# Substitutions in an antibody Fv against a biotin/lipoyl attachment domain

The target is a biotin/lipoyl attachment domain-containing protein from Bacillota.

Target sequence: MAGDAVTAPMPGNILKVNVTAGQAVKEGDVLVVLEAMKMENEILAPKACTVKQVLVSKGSTVDTGATLVVLG

Starting Fv, with VH and VL each numbered sequentially: VH: QVQLQESGPGLVKPSETLSLTCSVSGGSISRGLWTWIRQPPGKGLEWVGYIDKKGTTNYNPSLKSRITISVAPSKNHFSLELTSMTAADTAVYYCARQLSLAIAALDYWGQGTLVTVSS VL: DIVMTQSPVSLPVTPGEPASISCNSSQSLLNDYGIIQLDWYLQKPGQSPKLMIYLLFNRQFGVPDRFSGSGSGTDFTLKISRVEAEDVGVYYCMQTLQSPYTFGPGTRVDIK

Co-folded model of the target and the binder:
């Protein structure tokens, strides 16, 4: 997988995917929303970049370390 | 880039109220939890409290009766008021952003502003 | 309040060698979801603290992989596998299990 992986910091459920492959994002844009510890956690873009891959969809269950999005 | 910057007076008289503002640029204050941390000169870090966009707050109990933290989403600012200042309140005050609702790690910090309480 | 302690107070290091910093909490930081709510910050001289590790072992974006966190319910360690000159500063652990959130007193890392 080329590029920087954005991973799940804890187990949870994906409530929303805000991006698609090829999309340009800015630092701080919401990539996905992870429900963890019964809270909605926005997972943000750490830098301005292009989304290379999206590896989850709404309803996905993820464990810690699961790749959510690959950034280029 | 997301940046936070504290502003306010560097000198406050005993018993007066400190008022600080944190300006957020390169991102929206409408997301996350916004935190004040302080550090007395040469000492460690103390968590003051946080606020979210909806105005829900959580304050350090040691300061609770003296703290007001507020948010101004239209200005992309949040603020700290601390009443009845004493010499023990002399510190560098930092504003910071909590990484997410459930993850209280502070991923962005302001530069800090020194507030001295002196007659 | 959860009391955090750190050791050593001061850690002189030689570049290229490993370094290890301990942090201890007065009670378990393991929450009901099996997550240990312990973070690490570095405050370089004259700068604000910067997030290094969160939730025990997650490296913040941009933090080199020579930094790692580990531990158990009350005993935590930050390791630097090969210290570099830019790693000097004061390292703080912070618990976020319960309000008020509290920091350790800091460990100063300096080059010998």
């Amino acid at each position: 997988m080329a590029g920087d992986a954005v991973t799940a910091p804890m187990p949870g459920n994906i409530l929303k995917v805000n991006v698609t492959a090829g999309q340009a994002v800015k630092e701080g844009d919401v990539l996905v929303v992870l429900e963890a510890m019964k809270m909605e956690n926005e997972i943000l873009a750490p830098k301005a970049c292009t989304v290379k891959q999206v590896l989850v969809s709404k309803g996905s269950t993820v464990d810690t370390g699961a790749t959510l999005v690959v950034l280029g | 880039q997301v940046q936070l910057q504290e502003s306010g007076p560097g000198l406050v008289k005993p018993s007066e109220t400190l008022s600080l503002t944190c300006s957020v640029s390169g991102g929206s204050i409408s997301r996350g939890l916004w935190t004040w941390i302080r550090q007395p000169p040469g000492k460690g870090l103390e968590w003051v409290g946080y606020i979210d966009k909806k105005g829900t707050t959580n304050y350090n109990p040691s300061l609770k009766s003296r703290i007001t933290i507020s948010v101004a989403p239209s200005k992309n600012h949040f603020s700290l008021e601390l009443t009845s200042m004493t010499a023990a309140d002399t510190a560098v005050y930092y504003c910071a952003r909590q990484l997410s609702l459930a993850i209280a790690a502070l991923d962005y910090w302001g530069q800090g502003t020194l507030v001295t309480v002196s007659s | 309040d959860i009391v955090m302690t750190q050791s050593p107070v001061s850690l002189p290091v030689t570049p290229g060698e490993p370094a290890s910093i301990s942090c201890n909490s007065s009670q378990s930081l393991l929450n009901d979801y099996g997550i240990i709510q312990l973070d690490w910050y570095l405050q370089k001289p004259g700068q604000s603290p910067k997030l290094m590790i969160y939730l025990l072992f997650n490296r913040q974006f941009g933090v080199p992989d020579r930094f790692s966190g580990s531990g158990s319910g009350t005993d935590f360690t930050l390791k630097i596998s090969r210290v570099e000159a830019e790693d000097v500063g004061v390292y703080y652990c912070m618990q976020t299990l319960q309000s008020p959130y509290t920091f350790g007193p800091g460990t100063r890392v300096d080059i010998k």

All structures and changes in binding described here are computed predictions, not measurements.

## Round 1: VH Y108W

Predicted binding strength for the VH Y108W variant is about level with the starting design. In CDR-H3, Tyr108 lies against target Glu27 and hydrogen bonds to it, and tryptophan, another aromatic hydrogen bond donor, does the same. Elsewhere in the loop, VH Ile103 trades target Pro9 for Asn41, while VH Ser100 loses its packing against Asn41 and VH Ala102 its backbone hydrogen bond to it. The starting design remains the parent.

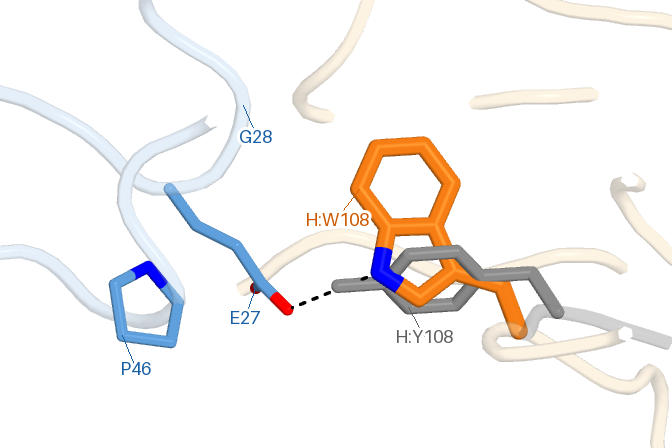
VH Y108W near target Glu27, Gly28 and Pro46, with the old side chain gray, the new one orange and target residues blue. Each close-up shows one of several predicted models, with close polar atoms joined by dashes; the text goes by what most predictions agree on, which may be fewer bonds.

## Round 2: VH D107Y

For the Fv in complex with the target, VH D107Y is predicted to enhance affinity. Asp107 in CDR-H3 has no lasting contact with the target, whereas tyrosine just reaches target Leu44. VL Ile35 meanwhile loses contact with target Met10. An aromatic ring is plausibly a better neighbor for leucine than a carboxylate is, although so light a touch may not explain the whole gain. This variant becomes the parent.

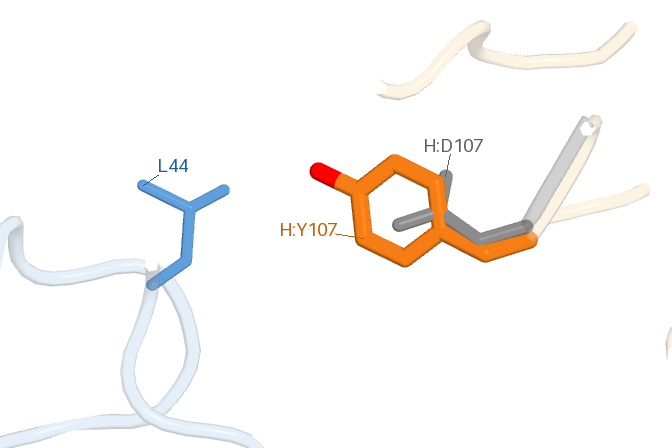
VH D107Y beside target Leu44.

## Round 3: VH G26P and S100R

What VH G26P and S100R together do to predicted binding is reduce it sharply. In the parent, Gly26 in CDR-H1 grazes target Glu27, and Ser100 in CDR-H3 sits against target Asn41 and hydrogen bonds to it. The variant cannot be placed reliably on the target, so its contacts are unknown. Proline may strain CDR-H1 and arginine may be too long for the serine's site, but the two effects cannot be separated. Neither substitution is kept.

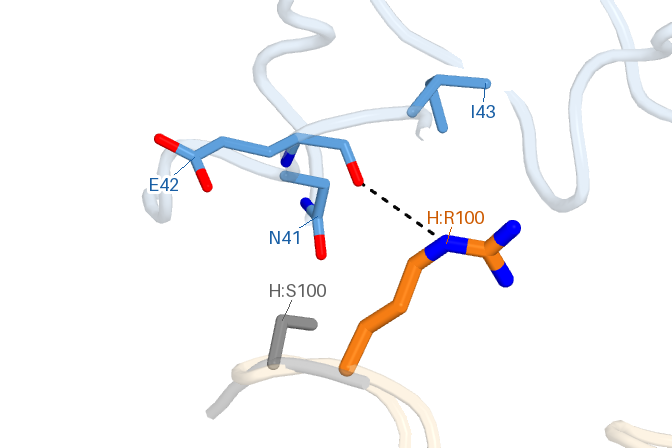
VH S100R with target Asn41, Glu42 and Ile43.

## Round 4: VH S100I

Due to VH S100I, the modelled interaction is severely undermined. Isoleucine still rests against target Asn41 but has no hydroxyl to make the serine's hydrogen bond. VH Ala102 shifts from target Met39 to Met10, which VL Ile35 also regains, and VH Val2 loses its packing and backbone hydrogen bond with target Glu27. The likely cost is a bulky nonpolar group where the asparagine's amide had a polar partner. The parent keeps Ser100.

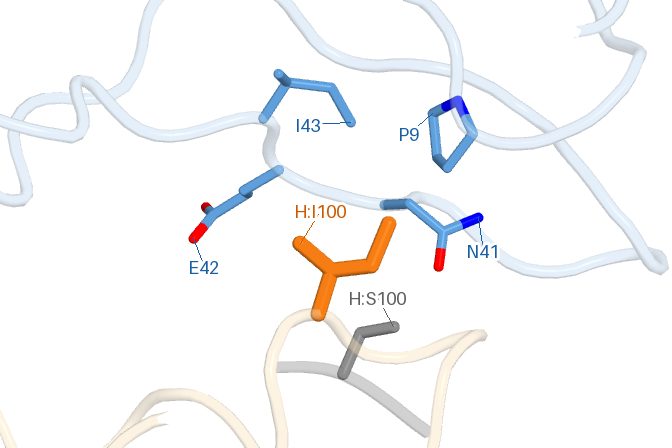
VH S100I with target Pro9, Asn41, Glu42 and Ile43.

## Round 5: VH S100T and Y107D

Computed binding strength for the variant with VH S100T and Y107D seems level with the parent. Threonine keeps a hydroxyl, and with it the hydrogen bond and close contact with target Asn41. The return to Asp107 gives up the light touch on target Leu44, and VH Gln1 replaces VH Val2 against target Glu27.

Since undoing round 2 brings no clear penalty here, threonine appears tolerated and might even compensate, but it is not tested alone. The parent is unchanged.

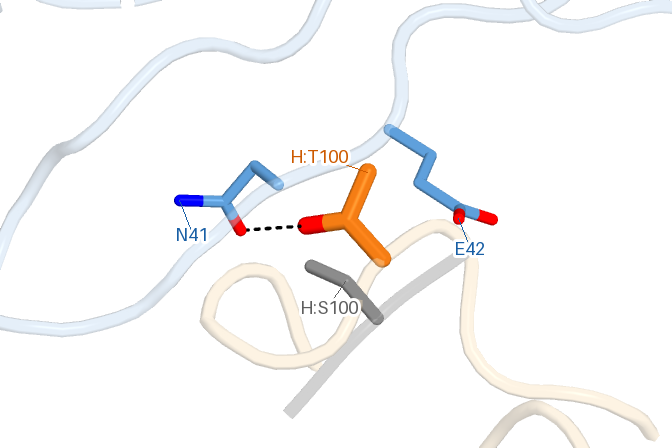
VH S100T next to target Asn41 and Glu42.

## Round 6: VL N58D

In the modelled complex, VL N58D is an affinity-reducing change. Asn58 in CDR-L2 fits against target Pro9, while aspartate only brushes Pro9 and Thr64. Its neighbor VL Phe57 comes away from target Thr64. Further off, VH Gln1 again replaces VH Val2 at target Glu27, and VL Ile35 picks up target Met10.

Aspartate has nearly the shape of asparagine, so the loss probably comes from placing a charge beside proline or removing the amide's hydrogen bond donor. Asn58 stays.

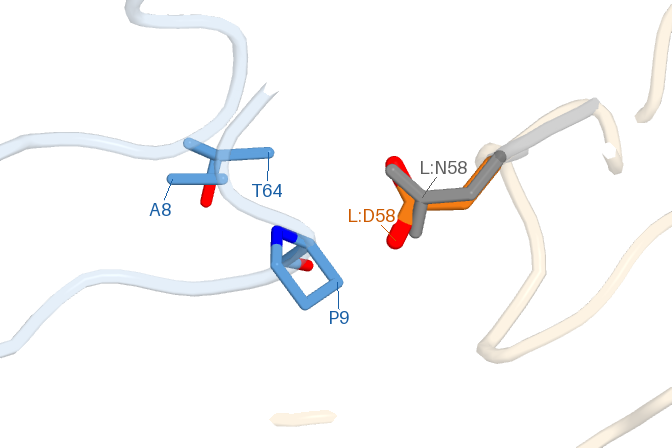
VL N58D with target Ala8, Pro9 and Thr64.

## Round 7: VH R97W

What VH R97W does to predicted binding, relative to the parent, is essentially nothing. Arg97, at the base of CDR-H3, makes only glancing contact with target Leu44, and tryptophan settles against it more fully. An indole beside a leucine is a reasonable hydrophobic pairing, and the contacts do not explain why it brings no gain. The substitution is not carried forward.

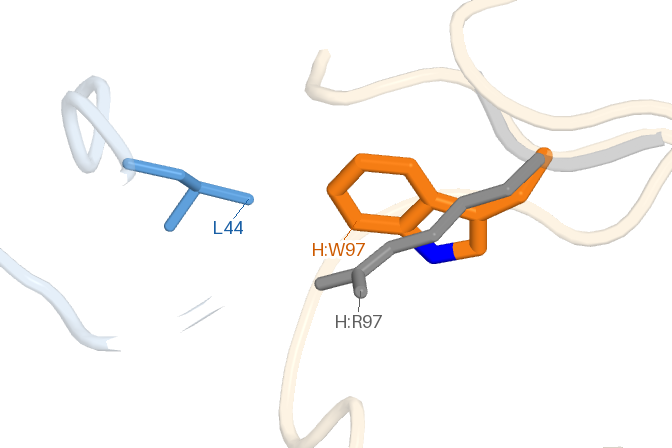
VH R97W beside target Leu44.

## Round 8: VH Y108P and VL F61L

Due to VH Y108P and VL F61L, the predicted interaction is greatly weakened. Proline at VH 108 loses both the hydrogen bond and the packing that tyrosine has with target Glu27. In CDR-L2, Phe61 spans target Asp4, Pro46 and Lys47, whereas leucine reaches only Pro46.

New contacts from VH Gln1 to target Glu27 and from VH Ala102 to target Met10 evidently do not make up the difference. Each substitution removes an aromatic ring from the interface, and either or both could be responsible. The parent stands.

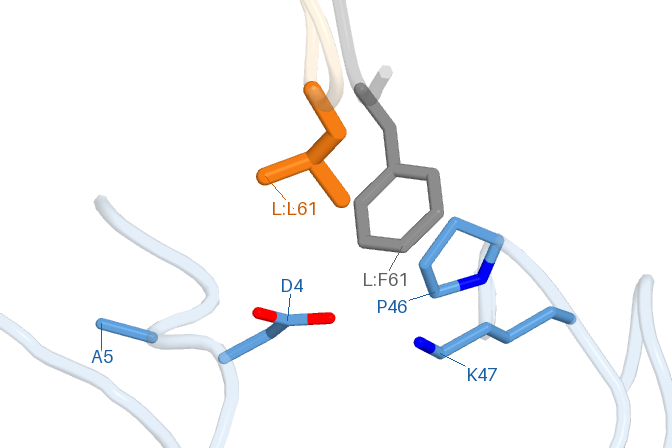
VL F61L with target Asp4, Ala5, Pro46 and Lys47.

## Round 9: VL Q60E

Binding strength for the VL Q60E variant is expected to be about the same as the parent's. Neither glutamine nor glutamate at this CDR-L2 position holds a contact with the target. That probably explains why a new negative charge is tolerated here, unlike at VL 58, which faces target Pro9. The parent retains Gln60.

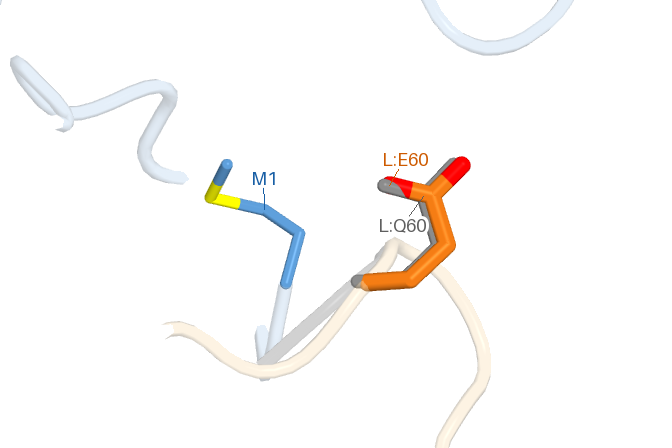
VL Q60E shown with target Met1.

## Round 10: VH L99I

For the Fv bound to the target, VH L99I is computed to be an affinity-enhancing change. Leu99 in CDR-H3 has no persistent target contact, but isoleucine lies along Asn41 and Glu42 in a target strand. VH Ala102 also gains contact with target Met10.

Leucine and isoleucine are isomers, so the gain seems to come from shape. Branching closer to the backbone may present the side chain to the strand or steady the loop. Ile99 joins Tyr107 in the new parent.

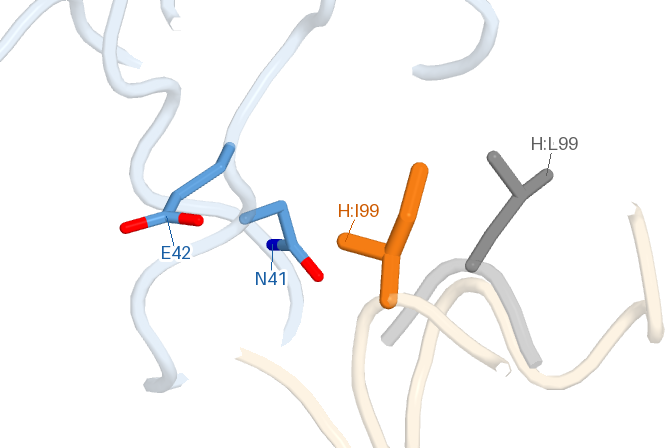
VH L99I with target Asn41 and Glu42.

## Round 11: VH L101K and Y108W

What VH L101K and Y108W together do to modelled binding is improve it. Lys101 lies against target Met39 as leucine does, presumably through the hydrocarbon part of its side chain. In this parent, VH Tyr108 contacts target Glu27 without a hydrogen bond. Tryptophan makes that bond and covers target Gly28 as well.

The visible gains are at position 108, yet Y108W alone is neutral in the earlier background of round 1, and L101K is not tested separately. The credit therefore belongs to the pair, and both enter the parent.

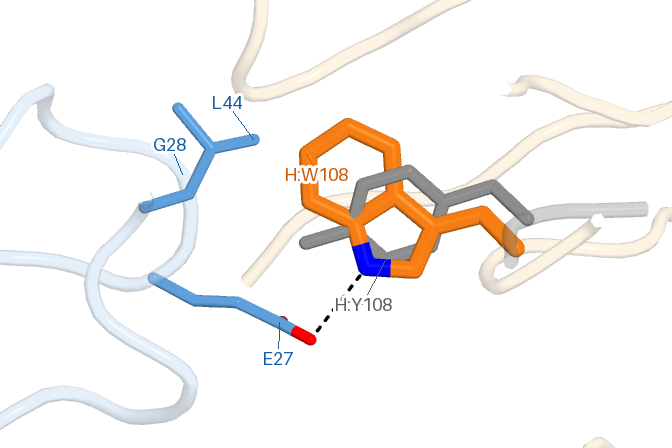
VH Y108W with target Glu27, Gly28 and Leu44.

## Round 12: VH S100G

Due to VH S100G, the computed interaction is badly undermined. Glycine loses the serine's hydrogen bond to target Asn41 and makes no stable contact in its place. The adjacent VH Ile99 also lets go of target Asn41 and Glu42. With both glycine and isoleucine faring poorly, the missing hydroxyl is a likelier common cause than size, though glycine may also loosen the loop. Ser100 is retained.

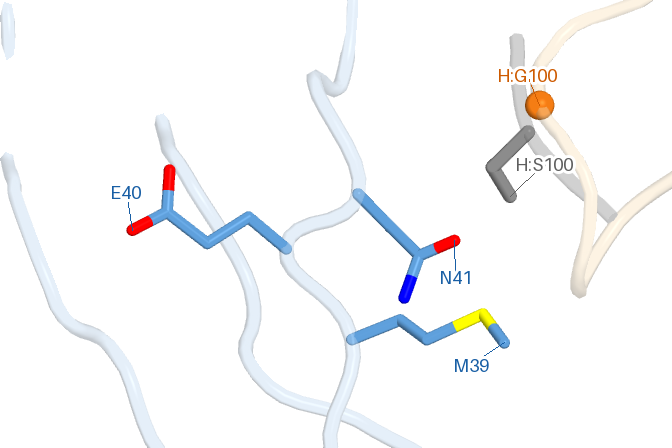
VH S100G with target Met39, Glu40 and Asn41.

## Round 13: VL F57L

Predicted binding strength for the VL F57L variant is roughly level with the parent. Phe57 in CDR-L2 leans on target Thr64, and the smaller leucine drops this contact without making another. The contact apparently contributes little, which suggests that its loss is not the main problem in round 6. The parent keeps Phe57.

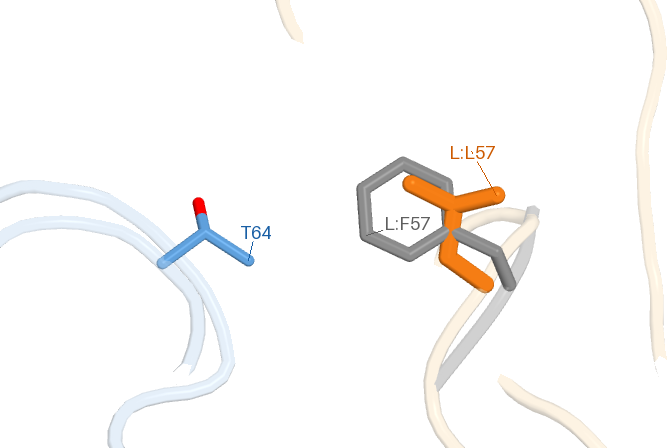
VL F57L near target Thr64.

## Round 14: VH Y107M

In complex with the target, VH Y107M is predicted to lower affinity. Tyr107 now sits firmly against target Leu44, and methionine only skims it, while VH Trp108 gains contact with that leucine. VH Ile99 loses target Asn41 and Glu42, and VH Ile103 loses Asn41, which instead gains packing from VH Ser100 and a backbone hydrogen bond with VH Ala102.

Hydrophobicity alone seems insufficient here, and the rigid ring may help position the rest of CDR-H3. The parent is unchanged.

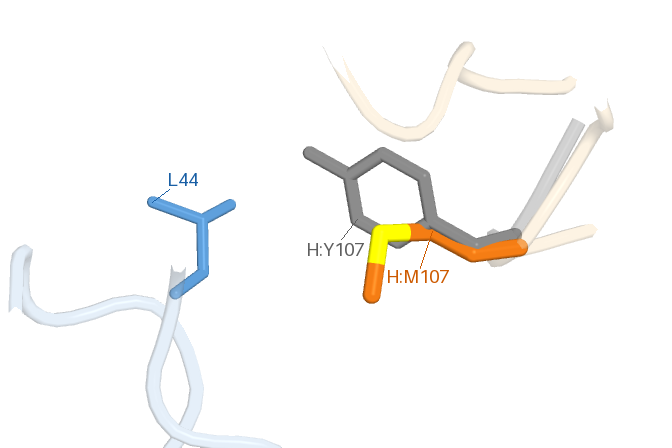
VH Y107M beside target Leu44.

## Round 15: VL Y33D

What VL Y33D does to predicted binding is reduce it greatly. Tyr33 in CDR-L1 lies across target Met37 and Lys38, whereas aspartate contacts only Met37 and forms no salt bridge with the lysine. In CDR-H3, Ile99 and Ile103 lose their hold on the target strand around Asn41, while Ser100 moves against that residue and Lys101 and Ala102 gain backbone hydrogen bonds to it.

A broad ring probably suits the long methionine and lysine side chains better than a short, charged group does. VL Tyr33 stays.

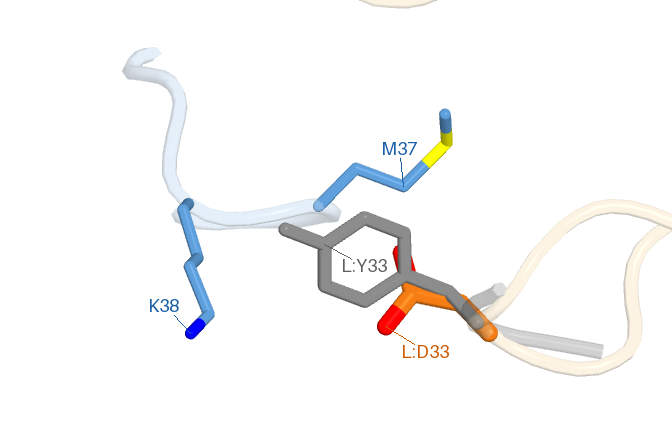
VL Y33D with target Met37 and Lys38.

## Round 16: VH Y107V

Due to VH Y107V, the modelled interaction is weakened. The shorter valine loses the tyrosine's contact with target Leu44. The rest of CDR-H3 responds as it does to methionine: Trp108 meets target Leu44, Ile99 and Ile103 leave the target strand, and Ser100 and Ala102 add contacts with target Asn41. This repeated pattern supports the inference that the ring both covers Leu44 and organizes the loop. Tyr107 is retained.

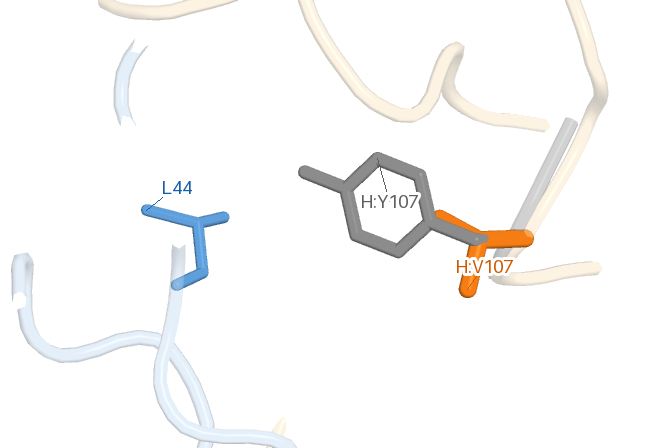
VH Y107V near target Leu44.

## The final design

The best design is the parent from round 11, carrying VH L99I, L101K, D107Y and Y108W, all in CDR-H3. It is predicted to bind far better than the starting Fv, and its interface is modelled with confidence.

Final sequence: VH: QVQLQESGPGLVKPSETLSLTCSVSGGSISRGLWTWIRQPPGKGLEWVGYIDKKGTTNYNPSLKSRITISVAPSKNHFSLELTSMTAADTAVYYCARQISKAIAALYWWGQGTLVTVSS VL: DIVMTQSPVSLPVTPGEPASISCNSSQSLLNDYGIIQLDWYLQKPGQSPKLMIYLLFNRQFGVPDRFSGSGSGTDFTLKISRVEAEDVGVYYCMQTLQSPYTFGPGTRVDIK

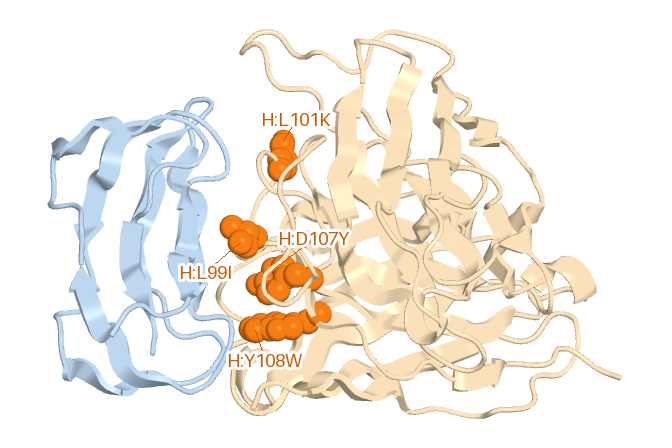
The whole final complex, with the target pale blue, the Fv pale orange and the side chains that differ from the start as orange spheres.

## What the predictions favor against this target

The predictions favor a CDR-H3 that follows the target strand from Met39 to Leu44. The clearest preference is for a small hydroxyl side chain at VH 100, serine or possibly threonine, to hydrogen bond with target Asn41. Beside it, isoleucine suits VH 99 better than leucine. At VH 107, tyrosine against target Leu44 is preferred to aspartate, methionine or valine. VH Lys101 at target Met39 and VH Trp108 at target Glu27 and Gly28 are favored as a pair. The salt bridge from VH Arg31 to target Glu42 and the contacts of VH Ile103 with target Pro9 and Met10 appear in both the starting and final designs, but their importance is untested.

In VL, the predictions favor the ring of Tyr33 over target Met37 and Lys38, and the neutral amide of Asn58, which hydrogen bonds to the backbone of target Pro9 in the final model. VL 57, VL 60 and VH 97 each tolerate the one substitution tried, without gain.

The changes to avoid are removing the hydroxyl at VH 100, replacing the ring at VH 107 with an aliphatic side chain, and putting aspartate at VL 33 or 58. Losing the rings at VH 108 and VL 61 together is also predicted to be very costly, so the safer choice is to keep both aromatic.